The starting design is a 65-residue minibinder that rests its second and third helices, and the loop between them, against a largely helical surface of a bacterial NADH dehydrogenase. All structures and effects on binding are computed, not measured.

Target sequence: MYPDKKKELEKYIDSLPLGSDSDRNRGFLIQSLHKAQGIFGYLPEEIQLFVAQKLKLHLSEVFGVISFYSYFTTVPVGKFKINVCTGTACFVKGADSIVGEFRRFLNIEMGETTKDMKFSLGGLRCVGACSLAPVVMVNDKVYGNVTPKKVPEILEECK

Starting binder sequence: GSYMSAEEMKERFKELVKEVLEKKPDISDDDYQLLKKLYRRADQLPNSKEYLRYLVDFAENFLEQ

Computed backbone of the complex, before any changes:
Amino acid sequence: MYPDKKKELEKYIDSLPLGSDSDRNRGFLIQSLHKAQGIFGYLPEEIQLFVAQKLKLHLSEVFGVISFYSYFTTVPVGKFKINVCTGTACFVKGADSIVGEFRRFLNIEMGETTKDMKFSLGGLRCVGACSLAPVVMVNDKVYGNVTPKKVPEILEECK
Amino acid sequence: GSYMSAEEMKERFKELVKEVLEKKPDISDDDYQLLKKLYRRADQLPNSKEYLRYLVDFAENFLEQ
Repeated sequence: MYPDKKKELEKYIDSLPLGSDSDRNRGFLIQSLHKAQGIFGYLPEEIQLFVAQKLKLHLSEVFGVISFYSYFTTVPVGKFKINVCTGTACFVKGADSIVGEFRRFLNIEMGETTKDMKFSLGGLRCVGACSLAPVVMVNDKVYGNVTPKKVPEILEECK
Repeated sequence: GSYMSAEEMKERFKELVKEVLEKKPDISDDDYQLLKKLYRRADQLPNSKEYLRYLVDFAENFLEQ
């Protein structure tokens, strides 16, 4: 985790009028998580633990609040969101091979994001363009008739 | 009180936000926008008193400062 970003979060939390008991500090949890997500883009476990320690709360309380309020996220969302269609038409035409190439080039699994926060890899079932199967989407851009050889070209276009 | 229903806690939160925005015009823009976002969506939150307590406490803390 970037130490300058962690120092920014620490300075913010230290500016809060925290008390010696968890009841007062509980009221600073949502804003602390909101600030942390603004700084880091998501709420990894290390940052959840840091916030818990600063507010004198249990990590389970912090994670529970994150899960309750839908606009917090614990997984990074990459700058380029790659979704491979996994519907029946795409499956028949080799979508598994295309997923395999993305996993190989990005060194991540489905549902993950690269460490540099550039790419997220996922699957979709219905994209409304089945005549173009296999389909890959990168953010709002649709690539049709994708082959494994196209994968590095698609990644090179993500600048 | 401590015996409020989840729906009463949502209404309490909304009333607290109005009071904060009226009495505390000097809160940060980040806090202002977060309070407004939560206010707008409060009725759509699940009815969990445990987690809604964090919402109510968030708004109350501005009035205790």

On binder helix 2, D30 forms a salt bridge with target K35, L34 lies against target I30, Q31, H34 and Y71, and L38 meets target Y69. Binder loop residues L45, P46 and S48 gather around target F68. On helix 3, Y51 covers target G64, V65 and F68, while Y54 contacts target R26, L29 and V65 and hydrogen-bonds to target E61. This design is the first lead, and all substitutions are in the binder.

According to the structural model, P46A with N61Q greatly decreases binding. In the lead, P46 rests on target F68 and N61 on target G27 and F28. Losing proline may loosen the loop, but the variant cannot be placed reliably, and neither substitution can be singled out.

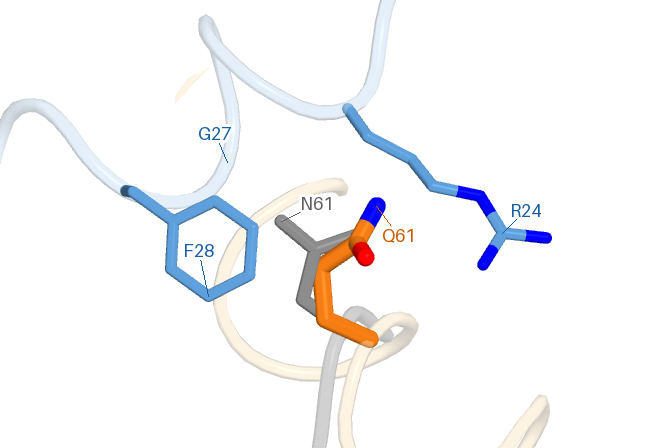
N61Q beside target R24, G27 and F28, with the old side chain gray, the new one orange and target residues blue. Here and below, any dashes link polar atoms that lie close in one sampled model; the text follows the consensus of the predictions, so the two can differ.

The variant combining L34V, L45A and Y54G is predicted to be highly detrimental. All three shrink side chains that contact the target, in helix 2, the loop and helix 3 respectively. Lost nonpolar packing is a plausible cause, although no dependable bound arrangement emerges to confirm it.

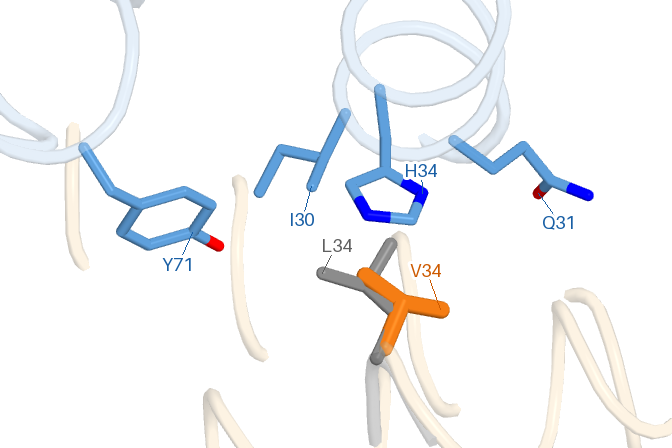
L34V, overlaid on the earlier design's pose, with target I30, Q31, H34 and Y71.

Carrying P46V, D57R and F58N, the modelled complex appears far less stable than the current lead. D57R puts a positive charge where aspartate paired with target R26, F58N removes a ring from target I30 and Q31, and P46V alters the loop at target F68. Any could contribute, and the variant's position on the target is uncertain.

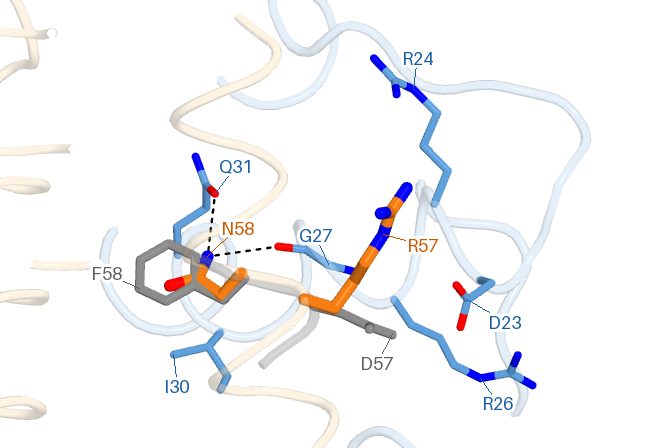
D57R and F58N with target D23, R24, R26, G27, I30 and Q31.

In the variant with L45Y and F62H, the predicted interaction is weakened. Tyrosine meets target F68 and Y69 as leucine did, and residue 62 only grazes target Q31 in either form, so the contacts do not explain the decline.

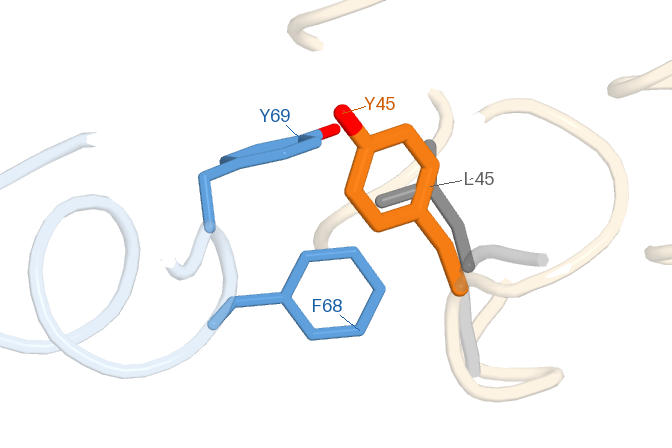
L45Y with target F68 and Y69.

Relative to the current lead, K37M is predicted to favor complex formation. Lysine has no lasting contact here, whereas methionine lies against target Y71. Its flexible, uncharged side chain probably suits the aromatic ring and extends the nonpolar face of helix 2. K37M is carried forward.

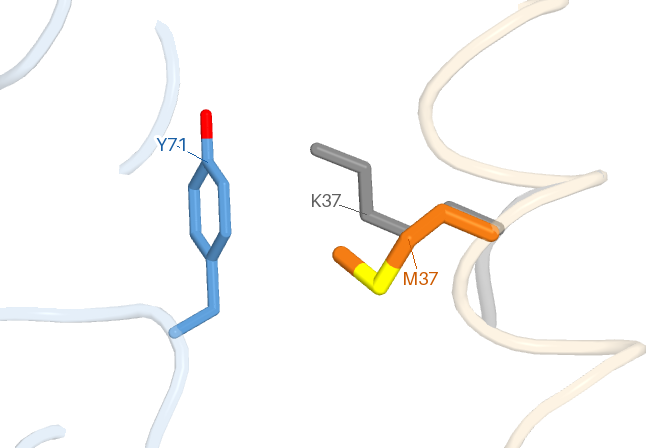
K37M with target Y71.

The model indicates that L34M, R41S and N61Y together sharply decrease binding. Residue 34 trades target Q31 for F72, and residue 41 remains out of steady contact. N61Y keeps target F28 and reaches P17, but gives up a hydrogen bond to the backbone of target G27. That loss may matter, though it is not isolated.

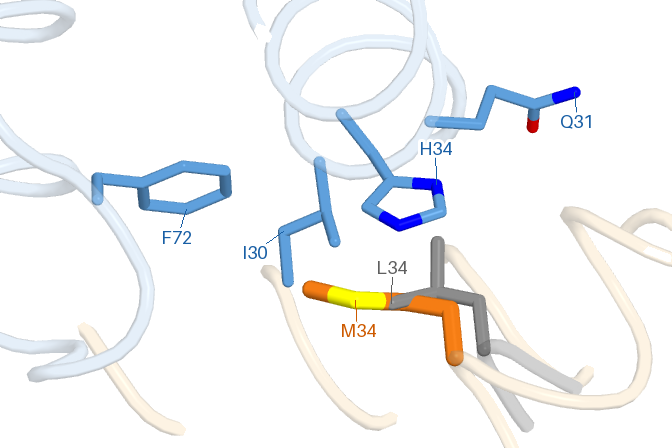
L34M with target I30, Q31, H34 and F72.

For D31N with L45Q, the computed verdict is detrimental. Residue 31 still brushes target Y12 and Q31, and residue 45 still meets target F68 and Y69. With the partners unchanged, one possible reading is that polar glutamine suits these two rings less well than leucine.

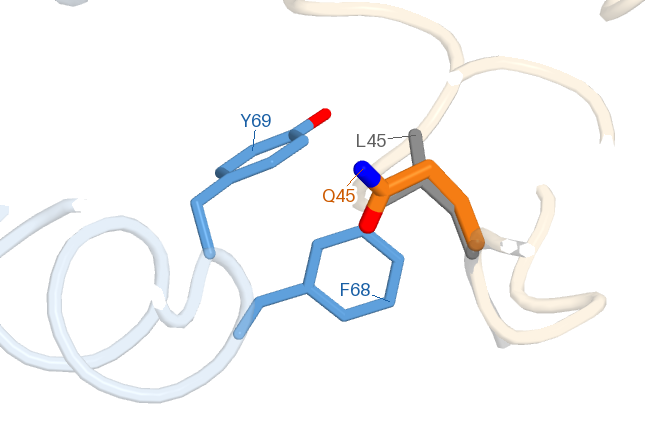
L45Q with target F68 and Y69.

With L38I, L52F and E64R, the predicted complex looks much less stable than the current lead. Residue 38 leaves target Y69 and only skims target I30, while residue 52 loses target F68. E64R turns a salt bridge with target R24 into a close pairing of positive charges. A new contact between binder L55 and target I30 apparently cannot offset these changes.

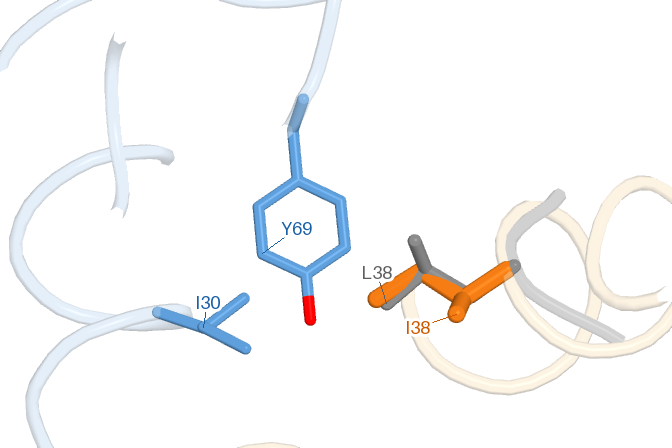
L38I with target I30 and Y69.

In the variant with S48D, Y51M and F58M, the modelled interaction is strengthened. Residue 48 stays on target F68. M51 releases target G64 but keeps V65, F68 and the backbone hydrogen bond to Y69. Residue 58 shifts from target Q31 to I30, and binder F62 settles against Q31. Flexible methionines may fit this nonpolar surface better, but the credit cannot be divided. All three substitutions join the lead.

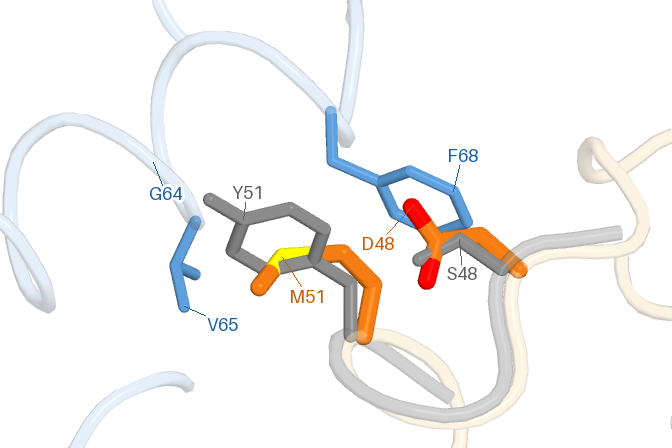
Y51M and S48D with target G64, V65 and F68.

Compared with the current lead, L38Y with R53Q is expected to favor complex formation. Leucine contacts only target Y69, whereas tyrosine spans target I30, H34 and Y69 and hydrogen-bonds to H34. Binder M37 gains target H34, L55 gains target I30, and Y54 recovers its hydrogen bond to target E61. In exchange, binder D30 loses its salt bridge and L34 leaves target I30. Residue 53 has no stable contact either way, which suggests, without proving, that the tyrosine matters more. Both substitutions are kept.

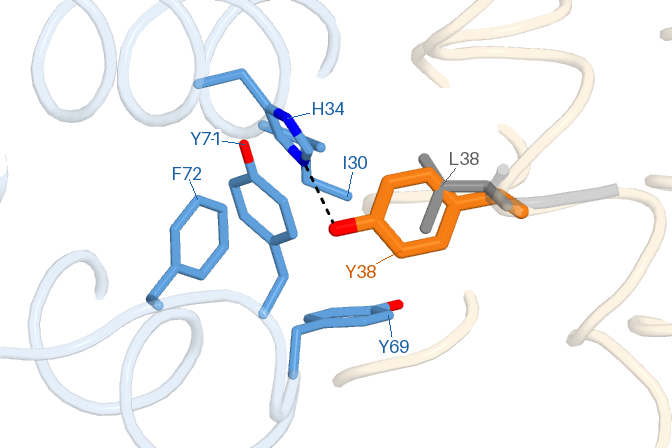
L38Y with target I30, H34, Y69, Y71 and F72.

According to the model, D31S leaves binding essentially unaffected. Aspartate only brushes target Y12 and serine makes no persistent contact, consistent with a peripheral position. The lead is unchanged.

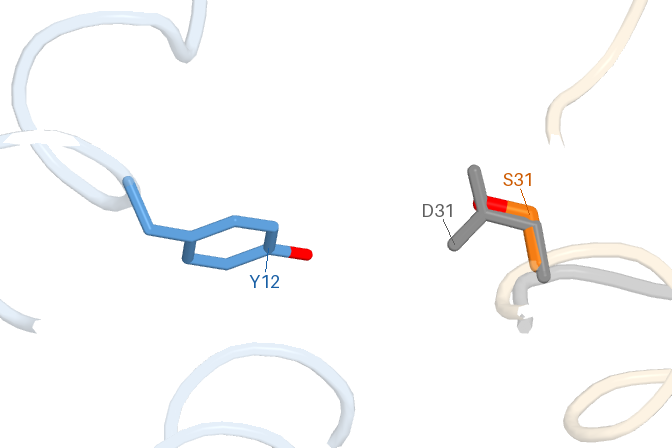
D31S with target Y12.

The double reversion Y38L and M58F is computed to be strongly detrimental. Leucine loses the hydrogen bond to target H34 and scarcely reaches target I30 and Y69, while residue 58 moves from target I30 back to Q31. Binder Y54 and L55 also leave I30, and M37 leaves H34. The D30 salt bridge and the contact of binder L34 with I30 return without rescuing the variant, suggesting that broad packing around target I30 and H34 counts for more.

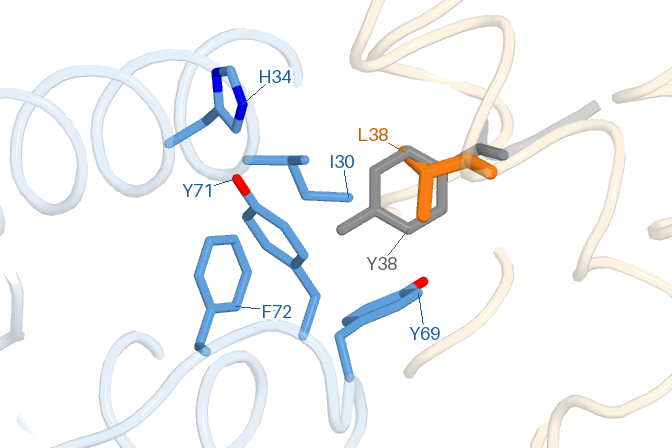
Y38L with target I30, H34, Y69, Y71 and F72.

Carrying P46G, L52R and Y54R, the modelled complex appears far less stable than the current lead. Beforehand, P46 rests on target F68, L52 grazes target Y69, and Y54 lies among target R26, L29, I30 and V65. Glycine may slacken the loop, and the arginines would bring positive charge to a mostly nonpolar surface beside R26. Without a trustworthy placement, both ideas remain tentative.

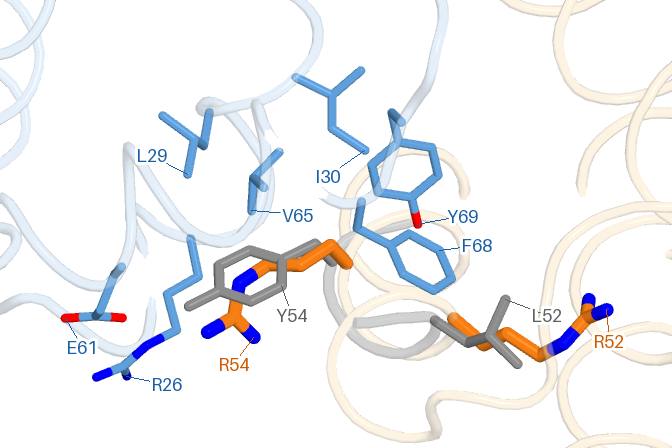
Y54R and L52R, overlaid on the earlier design's pose, with target R26, L29, I30, E61, V65, F68 and Y69.

In the variant with M4L and A6P, the predicted interaction is preserved. Both positions lie near the binder's N-terminus, in a loop and helix 1 respectively, and neither engages the target before or after. They are not carried forward.

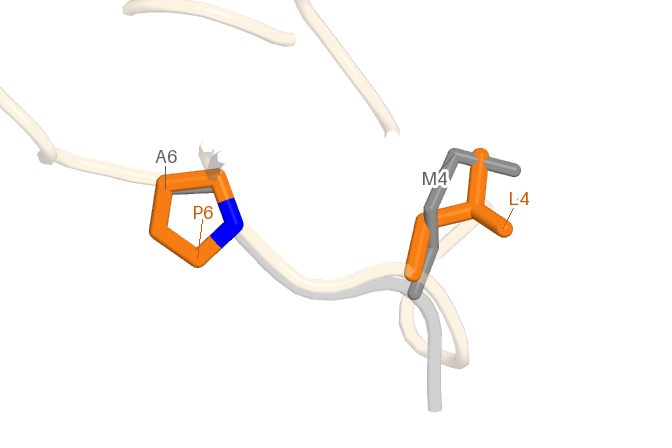
M4L and A6P, with no target residue near enough to draw.

Relative to the current lead, Y54K is predicted to strongly disfavor complex formation. Lysine keeps target V65 and forms a salt bridge with target E61, and binder M51 gains target G64. However, the lysine loses target L29 and I30 and sits close to the positive target R26. Repulsion and lost packing probably outweigh the new ion pair.

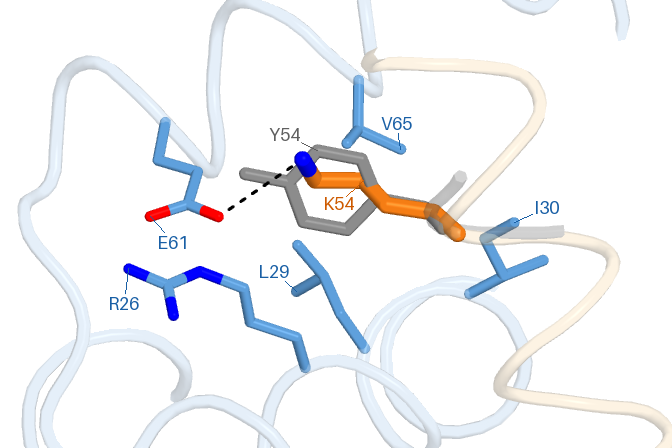
Y54K with target R26, L29, I30, E61 and V65.

In the structural model, D57N leaves binding about the same. Aspartate now only skims target R26 and G27, and asparagine does likewise while also brushing target D23. Binder N61 loses its hydrogen bond to the G27 backbone, so neither that bond nor the charge at 57 seems essential here. The lead stands.

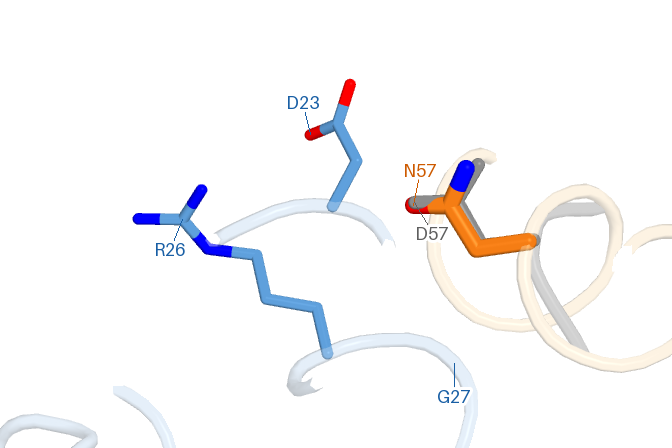
D57N with target D23, R26 and G27.

For L34M with Y54P, the computed verdict is inconsequential. Methionine keeps leucine's contacts with target Q31 and H34. Proline retains target R26, I30 and V65 but loses L29 and the hydrogen bond to E61. Elsewhere, binder M51 gains target G64 and M37 loses target H34. Proline usually strains a helix, so its tolerance is surprising, but unlike lysine it is uncharged and keeps I30, which may be enough. Neither substitution is adopted.

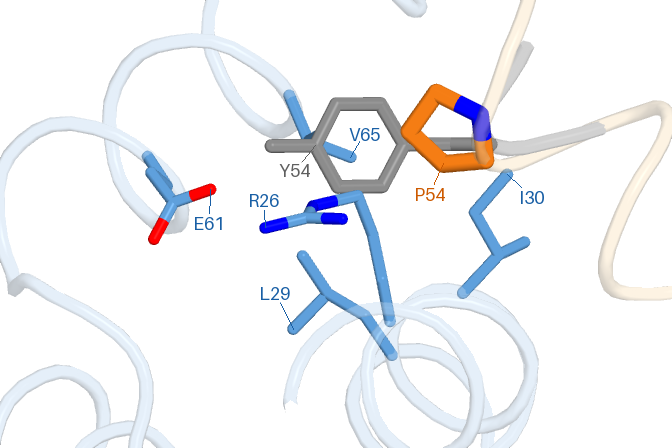
Y54P with target R26, L29, I30, E61 and V65.

The best design overall carries K37M, L38Y, S48D, Y51M, R53Q and F58M. It is predicted to bind far better than the starting design, and its interface is modelled with confidence.

Final binder sequence: GSYMSAEEMKERFKELVKEVLEKKPDISDDDYQLLKMYYRRADQLPNDKEMLQYLVDMAENFLEQ

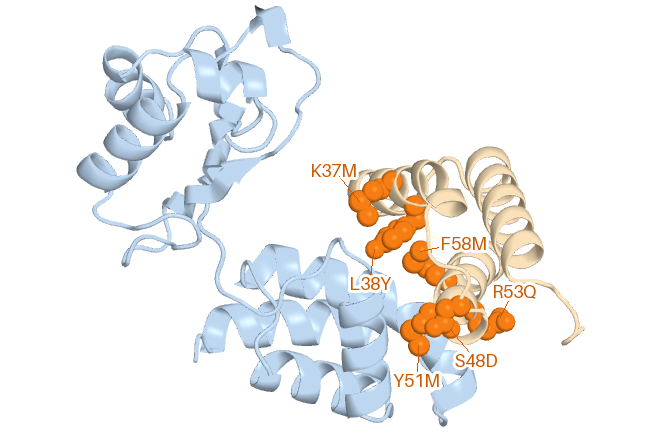
The final complex, with the target pale blue, the binder pale orange and side chains that differ from the start as orange spheres.

The predictions favor a binder that covers the target's I30, H34, V65, F68, Y69 and Y71 with mostly uncharged side chains. On helix 2, they favor methionine at 37 against target Y71, the only gain traced to a single substitution, and tyrosine at 38, which both packs and hydrogen-bonds to target H34. On helix 3, they favor methionine at 51 over target V65 and F68, with L55, M58 and an uncharged residue at 54 converging on target I30. In the binder loop, L45 and P46 are best retained beside target Y69 and F68, since every variant replacing either fares worse, though always alongside other substitutions. Binder positions 4, 6, 31 and 57 tolerate the changes tried.

The clearest thing to avoid is a positive charge at binder position 54, beside target R26. Combined substitutions also argue, less directly, against a positive charge at 64, beside target R24, and against smaller aliphatic residues at 38. Across these variants, predicted binding appears to depend more on well-fitted nonpolar and aromatic packing than on any single salt bridge.